Mutating a nanobody against a Microcystis calcium-binding protein

The target is a calcium-binding protein from Microcystis: MADFYGTSGNNTINRIGSNTNDRLFGLNGNDTLTGGNGNDWLQGASGGAGTTAHIDLDVLLGGGGTDYYVLGTGNTSFYMSSGYATLREFDIRYDWVVLANGIDYYSSRIQLQTINISGGSAADTLISLDGNLIGVIEDRNFTTVDRGQLFLNSNQVTQGW

The starting nanobody and first reference, numbered sequentially along its chain: QVQLQESGGGLVQAGGSLRLSCAASAAVYSANMLGWYRQAPGKERAAAAAAFRSSNVIAADSVKGRFTISRDNAKNTVYLQMNSLKPEDTAVYYCAAYASNSDEPDYWGQGTQVTVSS

All structures and effects on binding described here are computed predictions, not laboratory measurements.

Round 1. The binder's Ser102, in CDR3, only grazes target Leu112, Gln113 and Thr114. Would isoleucine in its place compromise the binder's hold?

Result: Yes, the predicted hold weakens, and the binder can no longer be placed reliably. A bulky, branched side chain may fit poorly beside this target strand.

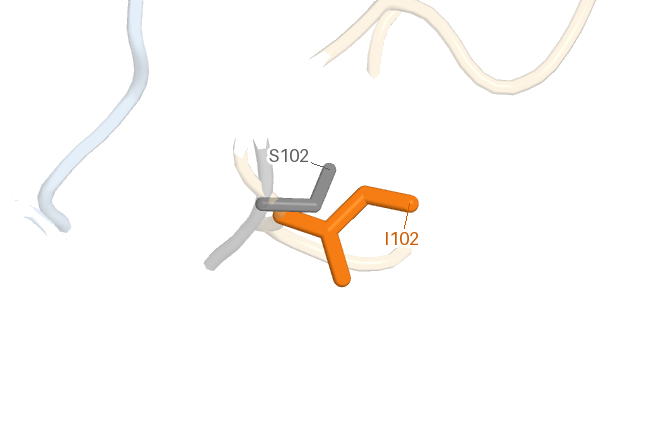
Isoleucine in place of binder Ser102, old side chain gray and new orange, with no target residue (blue elsewhere) near enough to draw. These views use one predicted model apiece and draw its polar contacts as dashes; the text follows the consensus of the predictions, so the two can differ.

Round 2. Binder Asp103, in CDR3, hydrogen-bonds to target Thr143 and, through its backbone, to Thr114. Would threonine in its place be worth keeping?

Result: Not especially; predicted binding barely changes, so the reference stands. Threonine rests against target Thr114 without those bonds, suggesting they are replaceable.

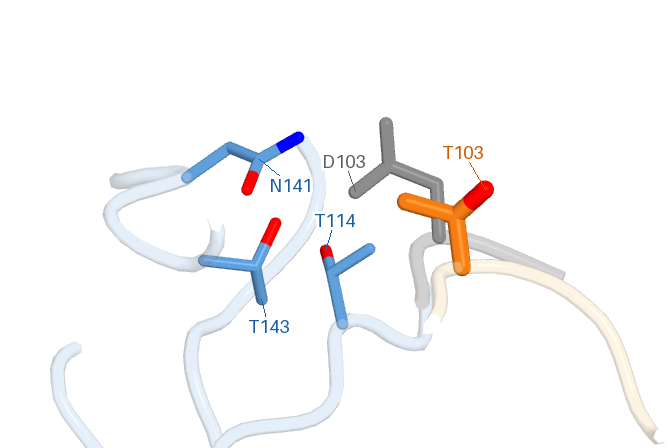
Threonine in place of binder Asp103, with target Thr114, Asn141 and Thr143.

Round 3. Binder Asn32, in CDR1, touches target Gln111 and hydrogen-bonds to Gln113 and Ser128. In CDR2, Phe52 meets target Leu133, and Ser54 meets target Asn132. Is threonine in place of Asn32, with tyrosine in place of Phe52 and glutamate in place of Ser54, a gain or a loss?

Result: A predicted loss, with no dependable bound arrangement. The blame cannot be assigned to any one mutation.

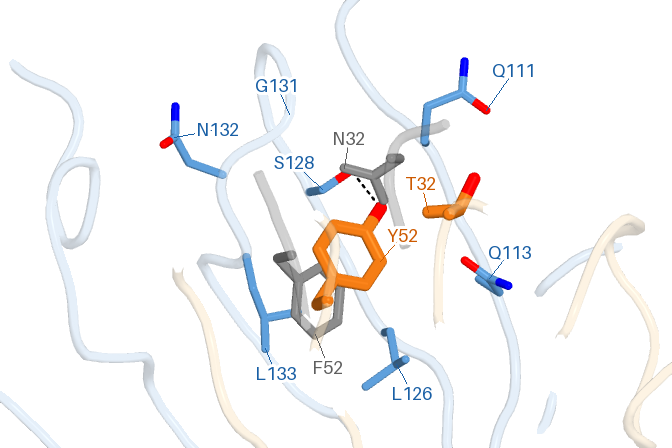
Tyrosine in place of binder Phe52 and threonine in place of Asn32, with target Gln111, Gln113, Ser128 and Leu133.

Round 4. Binder Asn101, in CDR3, hydrogen-bonds to the backbone of target Leu112. Which way does binding move with serine in its place?

Result: Neither way appreciably, by prediction, and the reference stays. Serine keeps that bond, lies against target Leu112 and bonds to Gln111 and Arg147, while binder Ser102 gains a backbone bond to Leu112. The added bonds may merely repay the cost of displacing water.

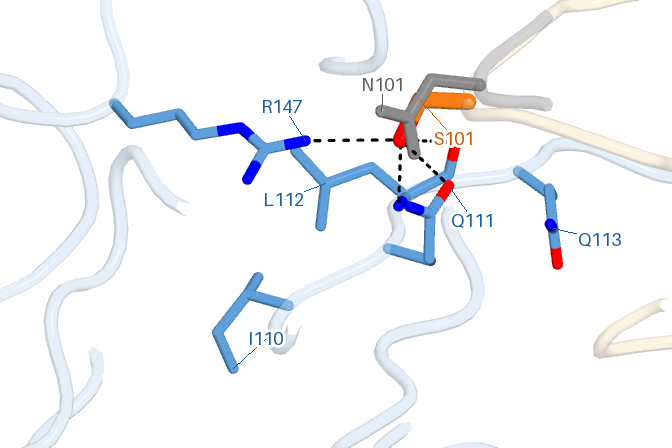
Serine in place of binder Asn101, with target Gln111, Leu112 and Arg147.

Round 5. Binder Phe52 leans on Leu133, in a target strand. Would proline in its place compromise the hold?

Result: Yes, severely in the prediction, which finds no trustworthy docking. Proline removes the aromatic ring and constrains the backbone, and either could unsettle CDR2.

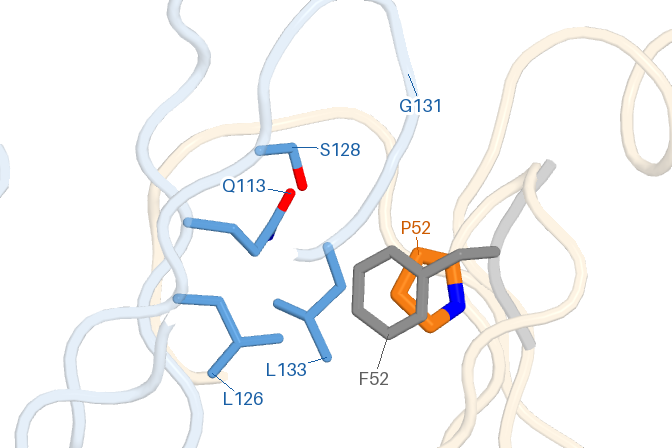
Proline in place of binder Phe52, with target Leu126, Ser128 and Leu133.

Round 6. Binder Asn56, in CDR2, contacts target Ser82, Gly83 and Leu133, hydrogen-bonding to the backbones of Gly83 and Leu133. Would serine in its place be worth keeping?

Result: Yes, predicted binding improves, and this becomes the reference. Serine keeps the bond to target Leu133 and nestles against it and Asn132. Binder Phe52 now reaches target Ser128, and binder Ser54 bonds to target Gly131, although binder Ile58 leaves target Ile115 and Leu126. The shorter side chain probably lets CDR2 settle closer to Gly131.

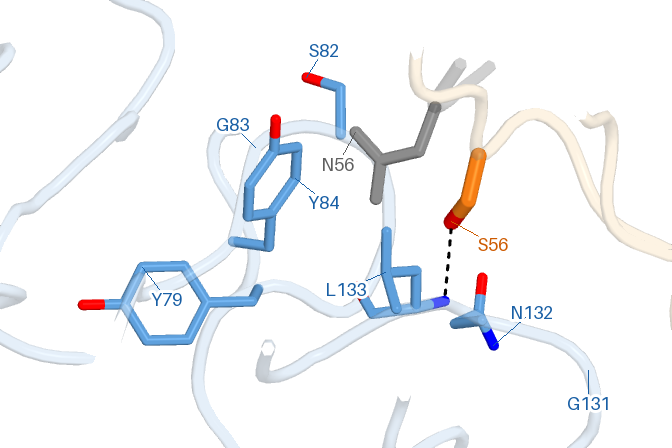
Serine in place of binder Asn56, with target Gly83, Asn132 and Leu133.

Round 7. Binder Ser56 now sits against target Asn132 and Leu133, bonded to the latter's backbone. Is threonine in its place a gain or a loss?

Result: A large predicted loss. Threonine bonds to the backbone of target Gly83 instead and touches Tyr84 and Leu133. Binder Asn32 meets target Gly131 but loses its bonds to Gln113 and Ser128, and binder Met33 also leaves Gln113. The extra methyl group seems to shift the interface as far away as CDR1.

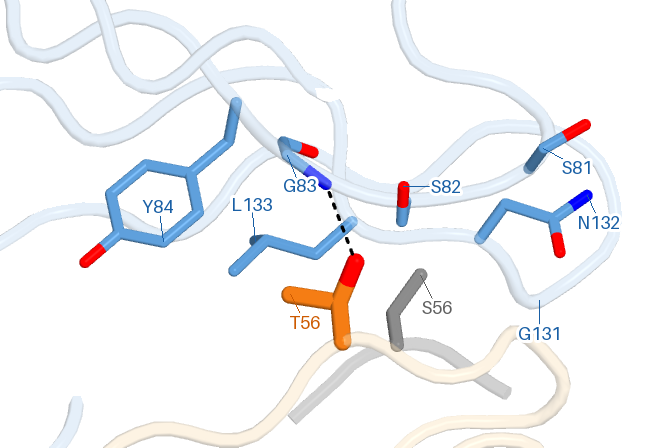
Threonine in place of binder Ser56, with target Gly83, Tyr84, Asn132 and Leu133.

Round 8. Binder Ser55, in CDR2, hydrogen-bonds to the backbone of target Ser81, in a loop. In which direction does arginine in its place send binding?

Result: Steeply downward, as modelled. The bond to Ser81 now comes from the binder's backbone. Binder Ser56 gains a bond to target Gly83, but the contacts with target Ser128 and Gly131 acquired in round 6 vanish. Accommodating the long side chain may displace CDR2.

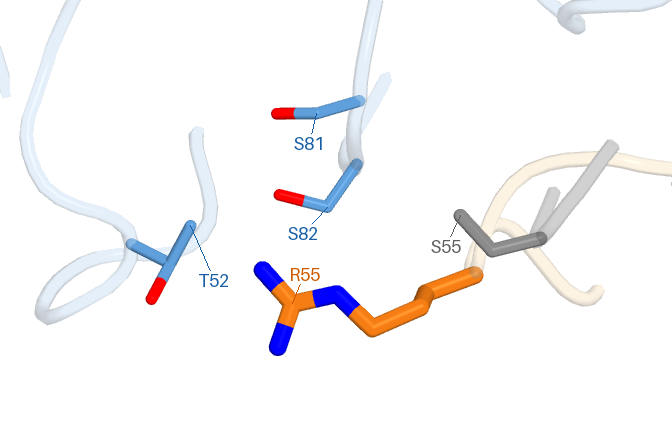
Arginine in place of binder Ser55, with target Thr52, Ser81 and Ser82.

Round 9. In the reference, binder Phe52 covers target Leu126, Ser128 and Leu133. Would threonine in its place loosen the hold?

Result: Yes, the expected hold is far weaker and the binder's position uncertain. Since proline also fares badly, the likely need is a large nonpolar surface over these leucines.

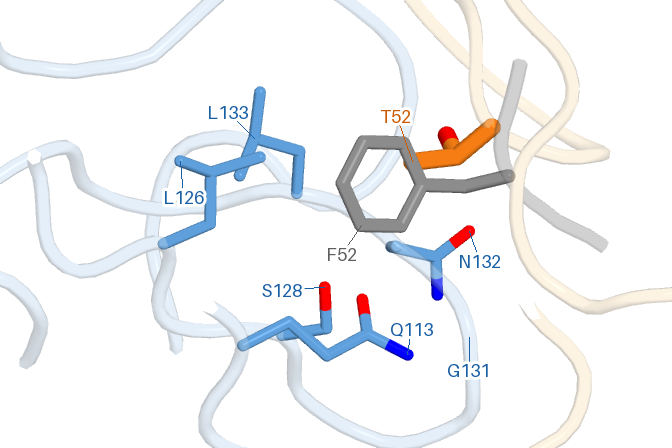
Threonine in place of binder Phe52, with target Leu126, Ser128 and Leu133.

Round 10. Binder Ser55 bonds to target Ser81, its CDR2 neighbor Val57 brushes target Tyr84, and binder Asp103 now bonds to target Asn141. Would tyrosine in place of Ser55, methionine in place of Val57 and histidine in place of Asp103 be worth adopting together?

Result: No, predicted binding declines sharply. Tyrosine and histidine make backbone bonds to target Ser81 and Thr114 respectively, while methionine hardly reaches Tyr84. Binder Ile58 regains target Ile115 and Leu126, but the same Ser128 and Gly131 contacts disappear as in round 8. That casts suspicion on bulk at position 55 without isolating it.

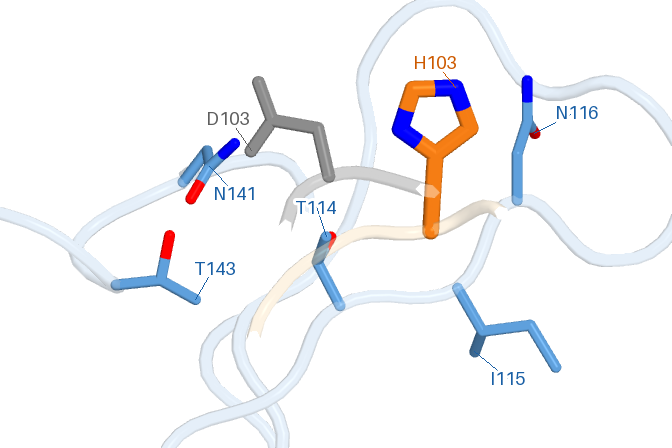
Histidine in place of binder Asp103, with target Thr114, Asn141 and Thr143.

Round 11. Binder Ser54 bonds to target Gly131 through both backbone and side chain, and also touches and bonds to Asn132. Is glycine in its place a gain or a loss?

Result: A predicted gain, which joins Ser56 in the reference. Only the backbone bond to target Gly131 remains, so the contacts do not explain the improvement. Glycine may let the loop turn with less strain.

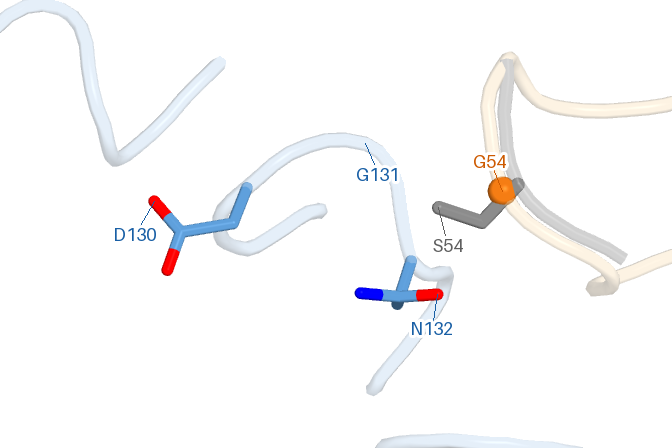
Glycine in place of binder Ser54, with target Asp130, Gly131 and Asn132.

Round 12. Binder Arg53, in CDR2, rests on target Gly131. Which way does binding go with asparagine in its place?

Result: There is no clear predicted change, and the reference keeps arginine. Asparagine scarcely meets Gly131, so that packing probably contributes little.

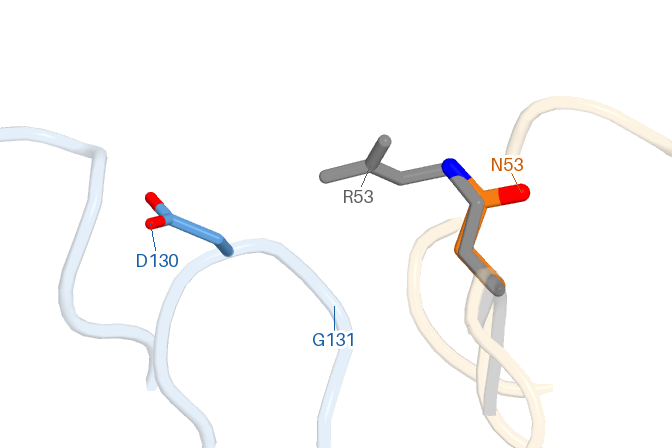
Asparagine in place of binder Arg53, with target Asp130 and Gly131.

Round 13. In CDR2, Ile58 lies against target Tyr84, Ile117 and Leu133, and Ala59 skims target Ile117. Binder Asn101 touches target Gln111 and bonds to Arg147 and the Leu112 backbone. Would methionine in place of Ile58, proline in place of Ala59 and glutamine in place of Asn101 compromise the hold?

Result: Yes, the computed hold is much poorer, and no convincing complex emerges. Disturbed nonpolar packing or a proline-distorted backbone could be responsible, but these effects cannot be separated.

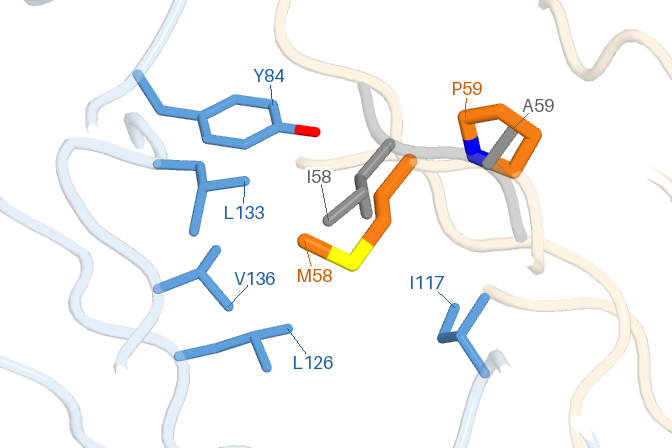
Methionine in place of binder Ile58 and proline in place of Ala59, with target Tyr84, Ile117 and Leu133.

Round 14. Binder Arg53 contacts target Gly131, binder Ser56 meets target Asn132 and Leu133, and binder Asp103 now bonds to target Thr114, Asn141 and Thr143. Would threonine in place of Arg53, leucine in place of Ser56 and valine in place of Asp103 be worth keeping?

Result: No, predicted binding falls a long way, leaving the binder's placement in doubt. Leucine is a plausible culprit, given how position 56 responds to size, though it is not tested alone.

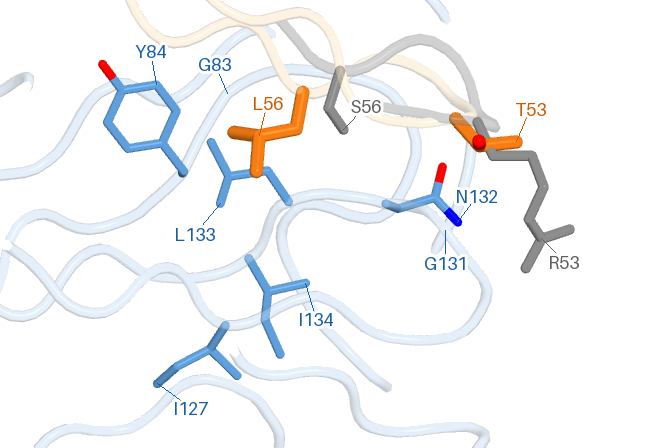
Leucine in place of binder Ser56 and threonine in place of Arg53, laid onto the reference's pose, with target Gly131, Asn132 and Leu133.

Round 15. Binder Arg53 touches target Gly131, binder Asn101 engages target Gln111, Leu112 and Arg147, and binder Ser102 shares a backbone bond with target Thr114. Is asparagine in place of Arg53, with serine in place of Asn101 and alanine in place of Ser102, a gain or a loss?

Result: A predicted gain, and the new reference. Alanine keeps the backbone bond and adds packing against target Thr143, while the new asparagine and serine only graze target Gly131 and Gln113 respectively. Binder Met33 gains contact with target Leu126, and binder Ser100 loses a backbone bond to target Gln113. The mutations at 53 and 101 each change little alone, which hints at alanine, but the combination may matter.

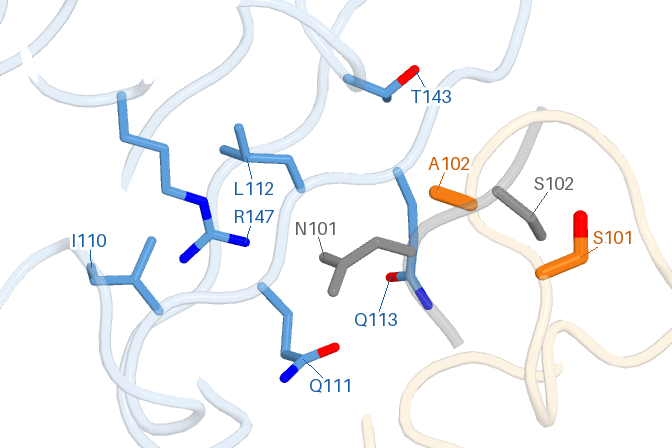
Alanine in place of binder Ser102 and serine in place of Asn101, with target Leu112, Gln113 and Thr143.

The best design carries Asn53, Gly54, Ser56, Ser101 and Ala102, and is predicted to bind far better than the start, with a confidently modelled interface: QVQLQESGGGLVQAGGSLRLSCAASAAVYSANMLGWYRQAPGKERAAAAAAFNGSSVIAADSVKGRFTISRDNAKNTVYLQMNSLKPEDTAVYYCAAYASSADEPDYWGQGTQVTVSS

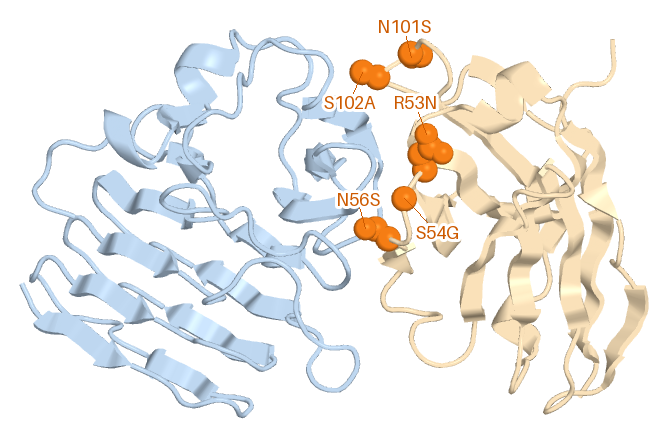
The final complex, target pale blue and binder pale orange, with side chains that differ from the start as orange spheres.

What does this target want from a binder? The predictions favor nonpolar cover for target Ile115, Ile117, Leu126 and Leu133, supplied by binder Met33, Phe52 and Ile58 with framework Tyr37 and Ala47. The evidence is strongest for the large aromatic side chain at 52. Around this patch, binder Asn32 bonds to target Gln113 and Ser128, and binder Tyr98 to the backbone of target Thr114, though neither is tested alone.

They also favor small binder residues where the loops meet the target's backbone: glycine at 54, serine at 55 and 56, and possibly alanine at 102. Positions 53, 101 and 103 tolerate the small polar replacements tried singly, and additional hydrogen bonds alone do not assure better predicted binding. The mutations to avoid are proline or threonine at 52, bulk at 55, isoleucine at 102, and even the modest enlargement from serine to threonine at 56.